# Side-chain swaps in a nanobody against a PemK/MazF family toxin

The target was a type II toxin-antitoxin system PemK/MazF family toxin from the Bacteroidota/Chlorobiota group.

Target sequence: MKKGDIVIVPFPFTDLSSQKRRPACVLLNTKIDVVLAFISTKLYYEPAFSIRLNPSDENGLKRESIIRIDKIVTLDSELVIGKLGEISSNEILELNNKMISCYRLKNYNP

Starting nanobody, numbered sequentially along the chain: QVQLVESGGGLVQVGGSLRLSCVVSGSISNFIGMGWYRQAPGKRREMVADISSDGTTYYAGSVKGRFTISRDNAKKTSYLQMNNVKPEDTGVYYCRLIARLGYWGQGTQVTVSS

Folding the sequences together gives this model.
């Protein structure tokens, strides 16, 4: 698993026995844990916190969706059910830019 | 005590079709989901398809539109219908039962020949 992968996870995020699945975008893989941004089909949301995704063979999504970069969770990596696909290079750039702005991240320059 | 036995693998020509079956045996009356995974030589095991207890299906983008997962709860069986197969579909296909624990079958070889 790598940043930009779209995966499915159980929801609620308690164990594999949860009946529902939710797609999420991988932000970080520590090998033990995975950091995920939530994916939603509720498209009306603050654009500064959203990356728009159209369904494609590359991402494996069924419906138009958004990545919610303001809605992040850390899970045990063993709870990831599987990979649907991945976002494009352009979507990675948009993700990076919006995360930098949203979380007010700056390089330190003494 | 829970065992998963895959069947239906074999040799198939590019563009052809194959149906895999996975039968669950043992003392499990309810399972939350079933999945199919594959492993090509030198690659890690990857999800192909998942079907939840309510029948909702998910597919890896590489197989979407070509493969269909289904289940028969009365027979405790999952099926993977593989259509329009490609050389990159070659690998060992594993059935997975998702319950309190995750259970795996031993795998069935699928070889796509040109």
């Amino acid at each position: 698993m790598k940043k930009g992968d779209i995966v499915i996870v159980p929801f609620p995020f308690t164990d594999l026995s949860s009946q529902k699945r939710r797609p999420a975008c991988v932000l970080l893989n520590t090998k033990i844990d995975v950091v995920l941004a939530f994916i939603s089909t509720k498209l009306y949301y603050e654009p500064a916190f959203s990356i728009r995704l159209n369904p494609s063979d590359e991402n494996g999504l069924k419906r138009e969706s958004i990545i919610r970069i303001d809605k992040i969770v850390t899970l045990d990596s063993e709870l990831v059910i599987g990979k649907l696909g991945e976002i494009s290079s352009n979507e990675i750039l948009e993700l990076n830019n919006k995360m930098i702005s949203c979380y007010r991240l700056k390089n330190y320059n003494p | 005590q829970v065992q998963l036995v895959e069947s239906g693998g074999g040799l198939v020509q590019v563009g052809g079709s194959l149906r895999l079956s996975c039968v669950v045996s043992g003392s499990i009356s309810n399972f939350i989901g079933m999945g199919w995974y594959r492993q090509a030589p030198g690659k890690r095991r990857e999800m192909v398809a998942d079907i939840s207890s309510d029948g909702t299906t998910y597919y890896a983008g590489s197989v979407k539109g070509r493969f269909t997962i289904s289940r028969d709860n009365a027979k405790k069986t999952s099926y993977l219908q593989m259509n329009n197969v490609k050389p990159e579909d070659t690998g060992v296909y594993y059935c997975r039962l998702i319950a309190r624990l995750g259970y795996w079958g031993q795998g069935t070889q699928v070889t796509v020949s040109s």

All structures and binding effects described here were computed, and none was measured.

## CDR1 and CDR2 beside the target's Q19 to R21

The first design swapped F to N at position 31 and G to N at position 33 in CDR1, and S to E at position 52 in CDR2. With these adopted, the target was predicted to be held more tightly. The old residues had made little contact. Now N31 lay against target Q19, N33 hydrogen-bonded to the Q19 backbone, and E52 bonded to the backbone of target R21. Binder E52 and D54 also formed salt bridges with target K20. Polar groups plausibly suited this exposed backbone and positive charge, though no single swap could be credited. This design became the parent, the base for further swaps.

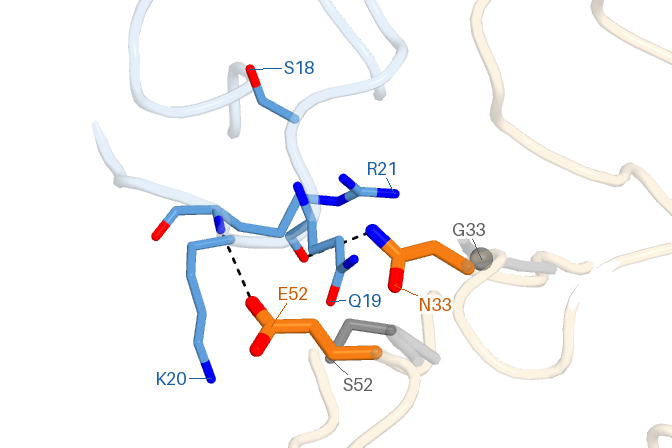
S to E at position 52 and G to N at position 33 beside target S18 to R21, with old side chains gray, new ones orange and target residues blue. Each close-up shows one of several predicted models, with close polar atoms joined by dashes; the text goes by what most predictions agree on, which may be fewer bonds.

With D to Q at position 54 in CDR2, predicted binding improved. The salt bridge to target K20 disappeared, and Q54 only grazed the target. Binder N33 gained a hydrogen bond to the backbone of target S18, while N31 eased off target Q19. These contacts did not clearly explain the gain, but that salt bridge was evidently dispensable. Q54 was carried forward.

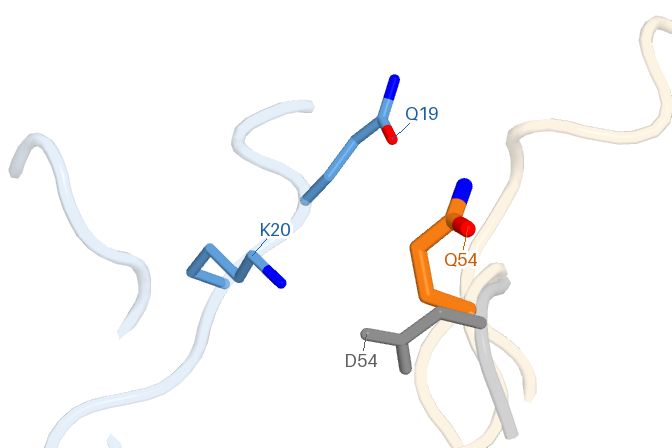
D to Q at position 54, near target Q19 and K20.

In the variant with S to N at position 53 in CDR2, modelled recognition of the target was about equal to the parent's. Serine's hydrogen bond to target Q19 was lost, as was the packing of binder N33 and I98 against target Q19 and I81, respectively. The bond therefore seemed inessential, and the parent stayed unchanged.

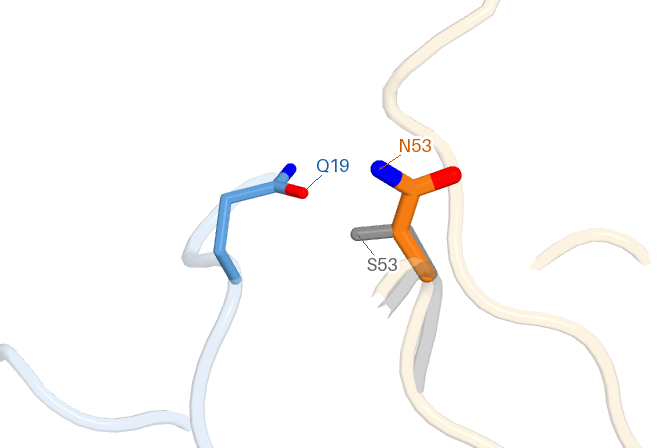
S to N at position 53, beside target Q19.

Were N to L at position 33 and D to T at position 50 in CDR2 adopted, the target was expected to be held far more weakly. Leucine rested against target R21 and I81, but its side chain could not replace asparagine's hydrogen bonds to the S18 and Q19 backbone. Threonine gave up D50's salt bridge with target R21 and its contact with I8. Either loss of polar pairing could have been costly, and neither swap was kept.

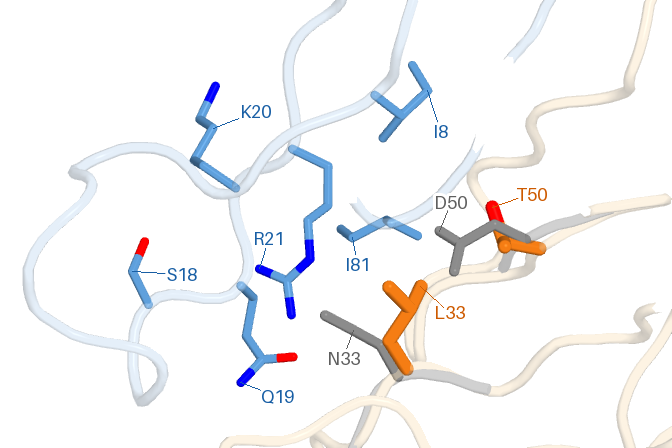
N to L at position 33 and D to T at position 50, with target I8, S18 to R21 and I81.

## CDR1, CDR3 and the target's D15 to Q19 loop

With N to D at position 33, Y to G at position 58 in CDR2 and R to Y at position 100 in CDR3, predicted binding weakened greatly. The nanobody could not be placed reliably, so its new contacts were unknown. Glycine removed a ring that had covered target I8 and R21, and aspartate lacked the amide with which N33 could donate hydrogen bonds. Both were plausible causes.

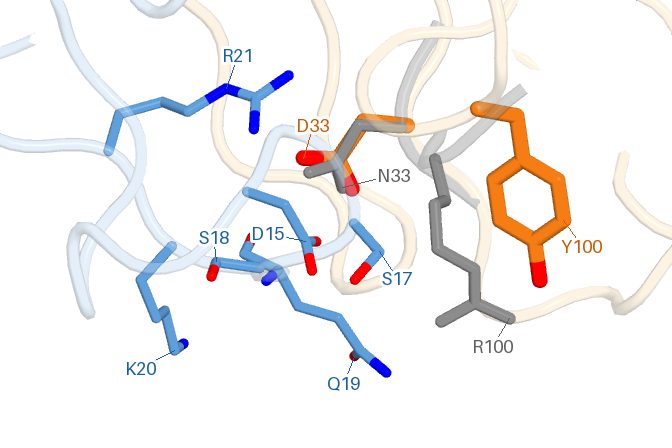
N to D at position 33 and R to Y at position 100, laid onto the parent's pose near target D15 and S17 to R21.

In the design with N to L at position 31, computed recognition was far poorer than in the parent, and no dependable binding arrangement emerged. N31 had only brushed target Q19, so its contacts did not explain the drop. Asparagine may have supported the shape of CDR1.

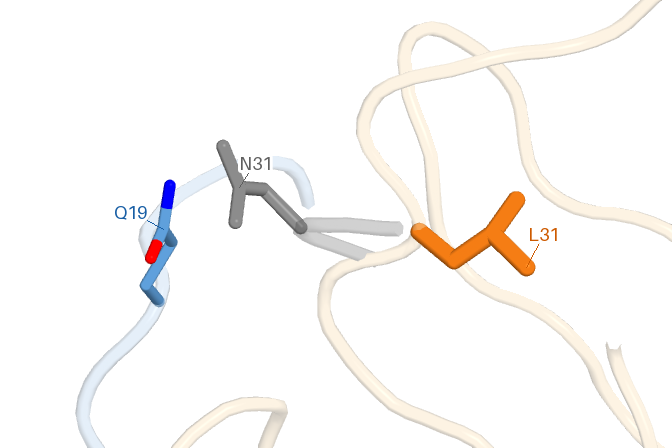
N to L at position 31, laid onto the parent's pose beside target Q19.

Had N to F at position 31 and I to N at position 98 in CDR3 been adopted, the predicted hold on the target would have been far weaker. F31 made a hydrogen bond to target Q19 through its own backbone, but N98 lost isoleucine's snug fit against target L16 and I81. An amide probably suited those hydrophobic residues poorly, although replacing N31 could also have hurt.

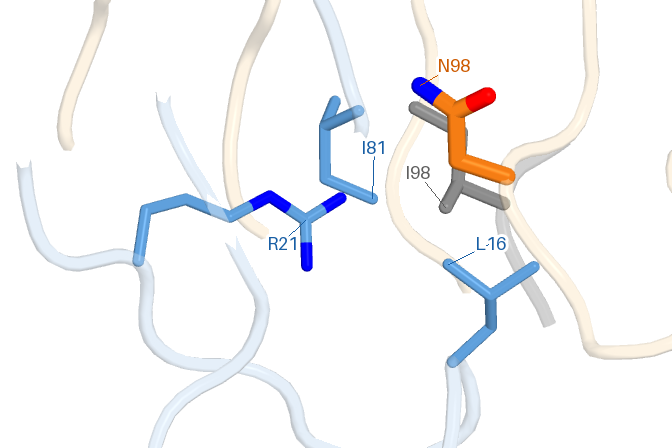
I to N at position 98, with target L16, R21 and I81.

With N to S at position 33, I to N at position 98 and A to D at position 99, modelled binding weakened. S33 hydrogen-bonded to target Q19 and R21, but the bond to target S18 was gone, as was binder S53's bond to Q19. N98 again scarcely reached target L16 and I81, and D99 found no lasting partner. The new polar contacts apparently did not cover the losses.

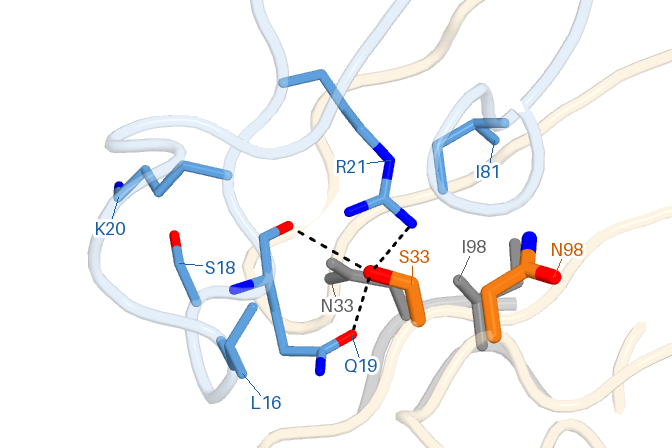
N to S at position 33 and I to N at position 98, with target L16, S18 to R21 and I81.

In the design combining N to S at position 33, I to G at position 98 and A to Y at position 99, predicted recognition was much poorer than the parent's. The complex was too uncertain for contacts to be read. Glycine removed the side chain that had met target L16 and I81, and tyrosine added bulk near the target loop, but their effects could not be separated.

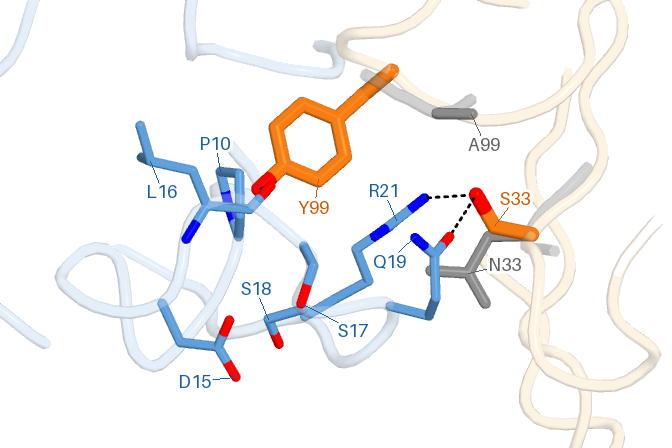
A to Y at position 99 and N to S at position 33, with target P10, D15 to Q19 and R21.

## The length of CDR2 and the neighbouring loops

The next design swapped D to Q at position 50, S to T at position 53 and T to L at position 56. Were these adopted, the target was expected to be held much more weakly. No trustworthy placement was found. As in the earlier threonine design, position 50 lost the charge that paired with target R21, a suggestive pattern, although neither design changed that position alone.

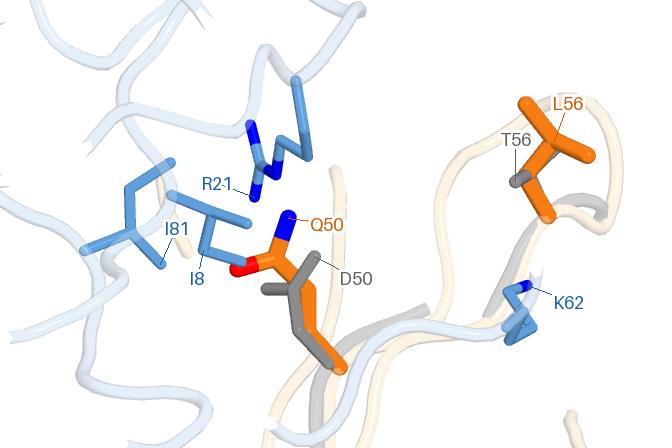
D to Q at position 50 and T to L at position 56, laid onto the parent's pose with target I8, R21, K62 and I81.

With N to E at position 31, Y to F at position 59 and R to D at position 100, computed binding weakened sharply, and the binding geometry was unresolved. All three original residues had touched the target only lightly. An aspartate near target D15 might have been repelled, while position 31 had already proved sensitive by itself.

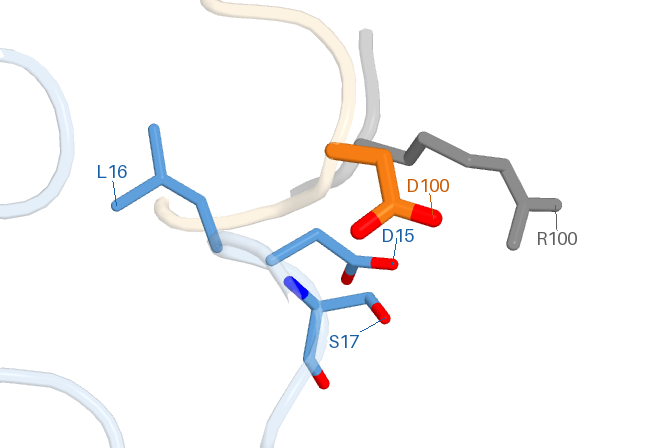
R to D at position 100, laid onto the parent's pose near target D15, L16 and S17.

In the variant with T to Y at position 57, predicted recognition was poorer than in the parent. The hydrogen bond to target K62 survived, since it came from the binder's backbone. Binder Y58 gained contact with target L84, while I98 lost its packing against target I81. This exchange offered no clear explanation.

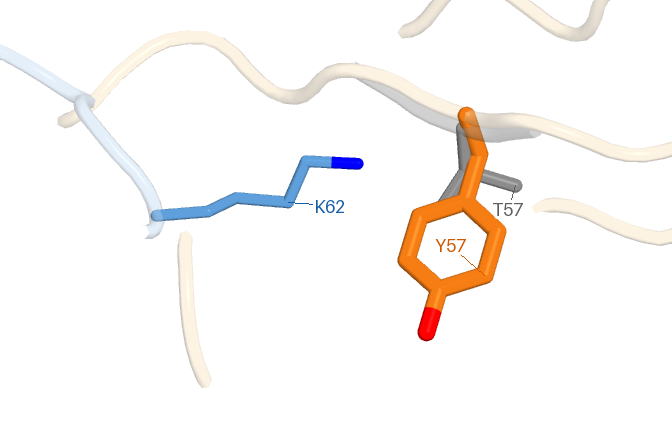
T to Y at position 57, beside target K62.

Had N to S at position 33, Q to D at position 54 and I to D at position 98 been adopted, the modelled hold would have been far weaker. D54 regained its salt bridge with target K20, and D98 formed one with target R21. However, isoleucine's hydrophobic contacts vanished, binder D50 left target I8, and binder S53 and G61 lost their hydrogen bonds to target Q19 and L84, respectively. Extra charge pairs apparently could not offset such widespread disruption.

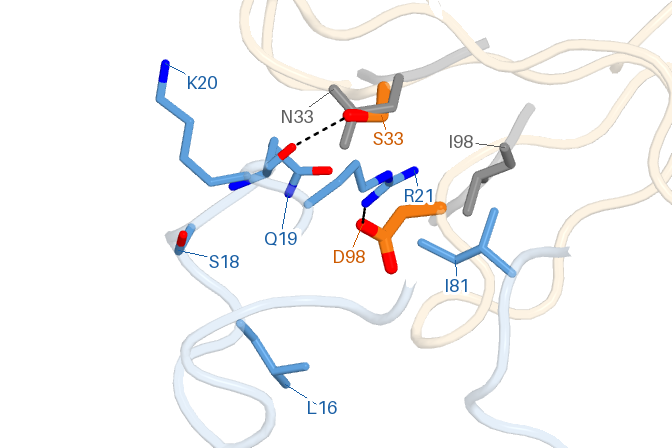
N to S at position 33 and I to D at position 98, with target L16, S18 to R21 and I81.

With T to E at position 56, Y to A at position 58 and A to Y at position 99, predicted binding fell steeply, leaving no reliable model of the complex. Alanine could hardly replace the ring against target I8 and R21. Still, binder Y99 had also appeared in an earlier, much weaker design, so the cause remained open.

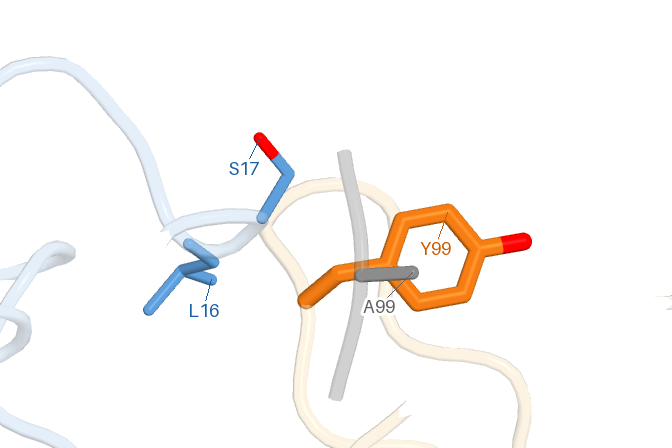
A to Y at position 99, laid onto the parent's pose near target L16 and S17.

In the design with S to Y at position 53, computed recognition was far poorer than the parent's, and the nanobody's placement was uncertain. Asparagine had given up serine's bond to target Q19 at no evident cost, so tyrosine's bulk was a likelier cause than the loss of that bond.

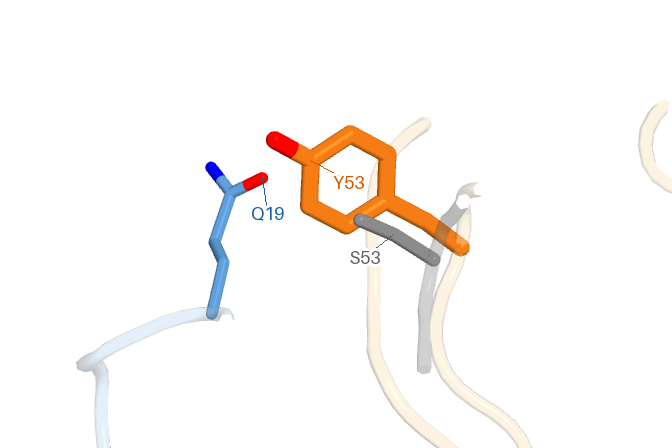
S to Y at position 53, laid onto the parent's pose beside target Q19.

Were T to E at position 57 and Y to W at position 58 adopted, the target was predicted to be held more tightly. E57 kept the backbone hydrogen bond to target K62 without adding a salt bridge. W58 retained tyrosine's contacts with target I8 and R21 and extended to P23, K62 and L84. The larger ring probably covered this surface more fully, though it was never tested alone. Both swaps passed into the new parent.

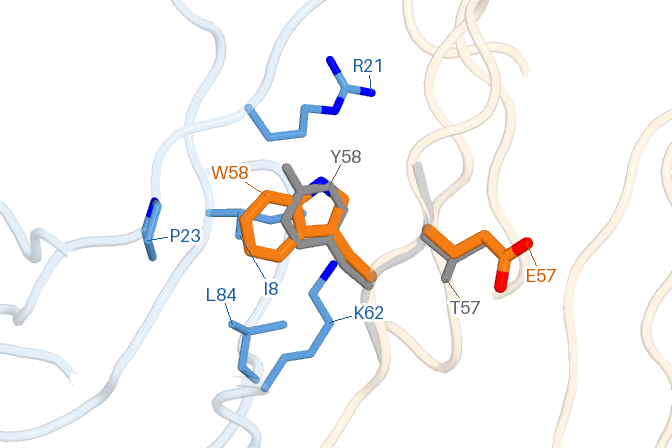
Y to W at position 58 and T to E at position 57, with target I8, R21, P23, K62 and L84.

## Around the target's R21 and L16

With N to D at position 33, E to L at position 52 and Y to R at position 59, modelled binding weakened greatly. No credible arrangement was obtained. In the parent, N33 and E52 had hydrogen-bonded to the backbone of target S18 and R21, respectively. Aspartate lacked the donor and leucine the acceptor, which may have undone this patch.

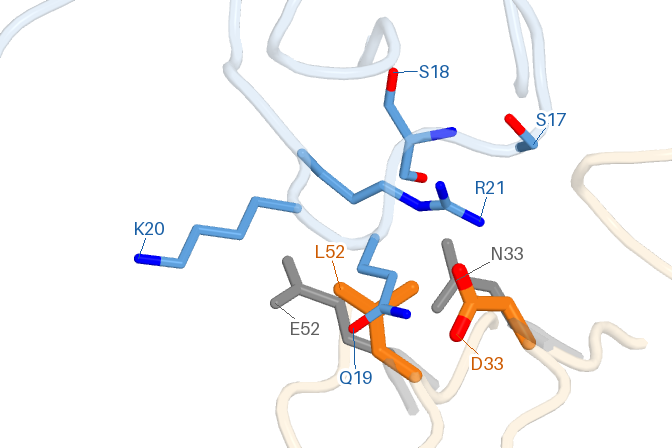
N to D at position 33 and E to L at position 52, laid onto the parent's pose along target S17 to R21.

In the CDR3 variant with R to E at position 96 and A to G at position 99, predicted recognition was far poorer than in the parent. The new contacts could not be established, and the old ones, faint touches around target L16, explained little. The charge reversal or glycine's flexibility might have altered the loop. The parent was retained.

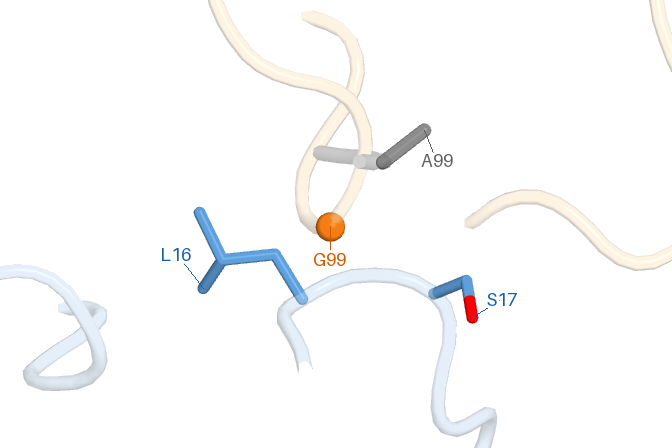
A to G at position 99, laid onto the parent's pose near target L16 and S17.

## The whole interface

The best design carried N31, N33, E52, Q54, E57 and W58. It was predicted to bind far better than the starting nanobody, and its interface was modelled with confidence.

Final sequence: QVQLVESGGGLVQVGGSLRLSCVVSGSISNNINMGWYRQAPGKRREMVADIESQGTEWYAGSVKGRFTISRDNAKKTSYLQMNNVKPEDTGVYYCRLIARLGYWGQGTQVTVSS

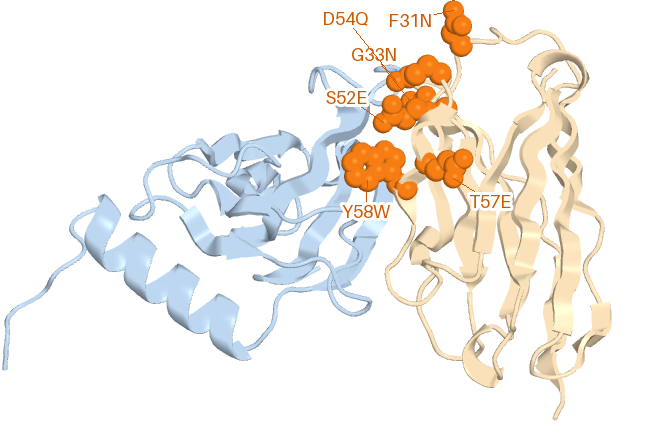
The final complex, with the target pale blue, the binder pale orange and side chains that differ from the start as orange spheres.

Along target S18 to R21, the predictions favored polar partners: asparagines at binder positions 31 and 33, a small residue at 53, glutamate at 52 to bond with the target backbone, and aspartate at 50 to pair with R21. At position 54, neutral glutamine was preferred to aspartate.

Elsewhere they favored hydrophobic cover, with a large aromatic at binder position 58 over target I8, P23 and L84, and isoleucine at 98 against target L16. Binder R100 paired with target D15 in the final model. In the framework, which was never varied, M47 lay against target I8, I81 and G82, while Y37 and G61 bonded to the backbone of target I81 and L84, respectively.

Single swaps argued against leucine at binder position 31 and tyrosine at 53 or 57. Combined swaps argued, less directly, against replacing N33, neutralizing D50, shrinking residue 58, or trading I98 for glycine or a polar residue, even one that made a new salt bridge.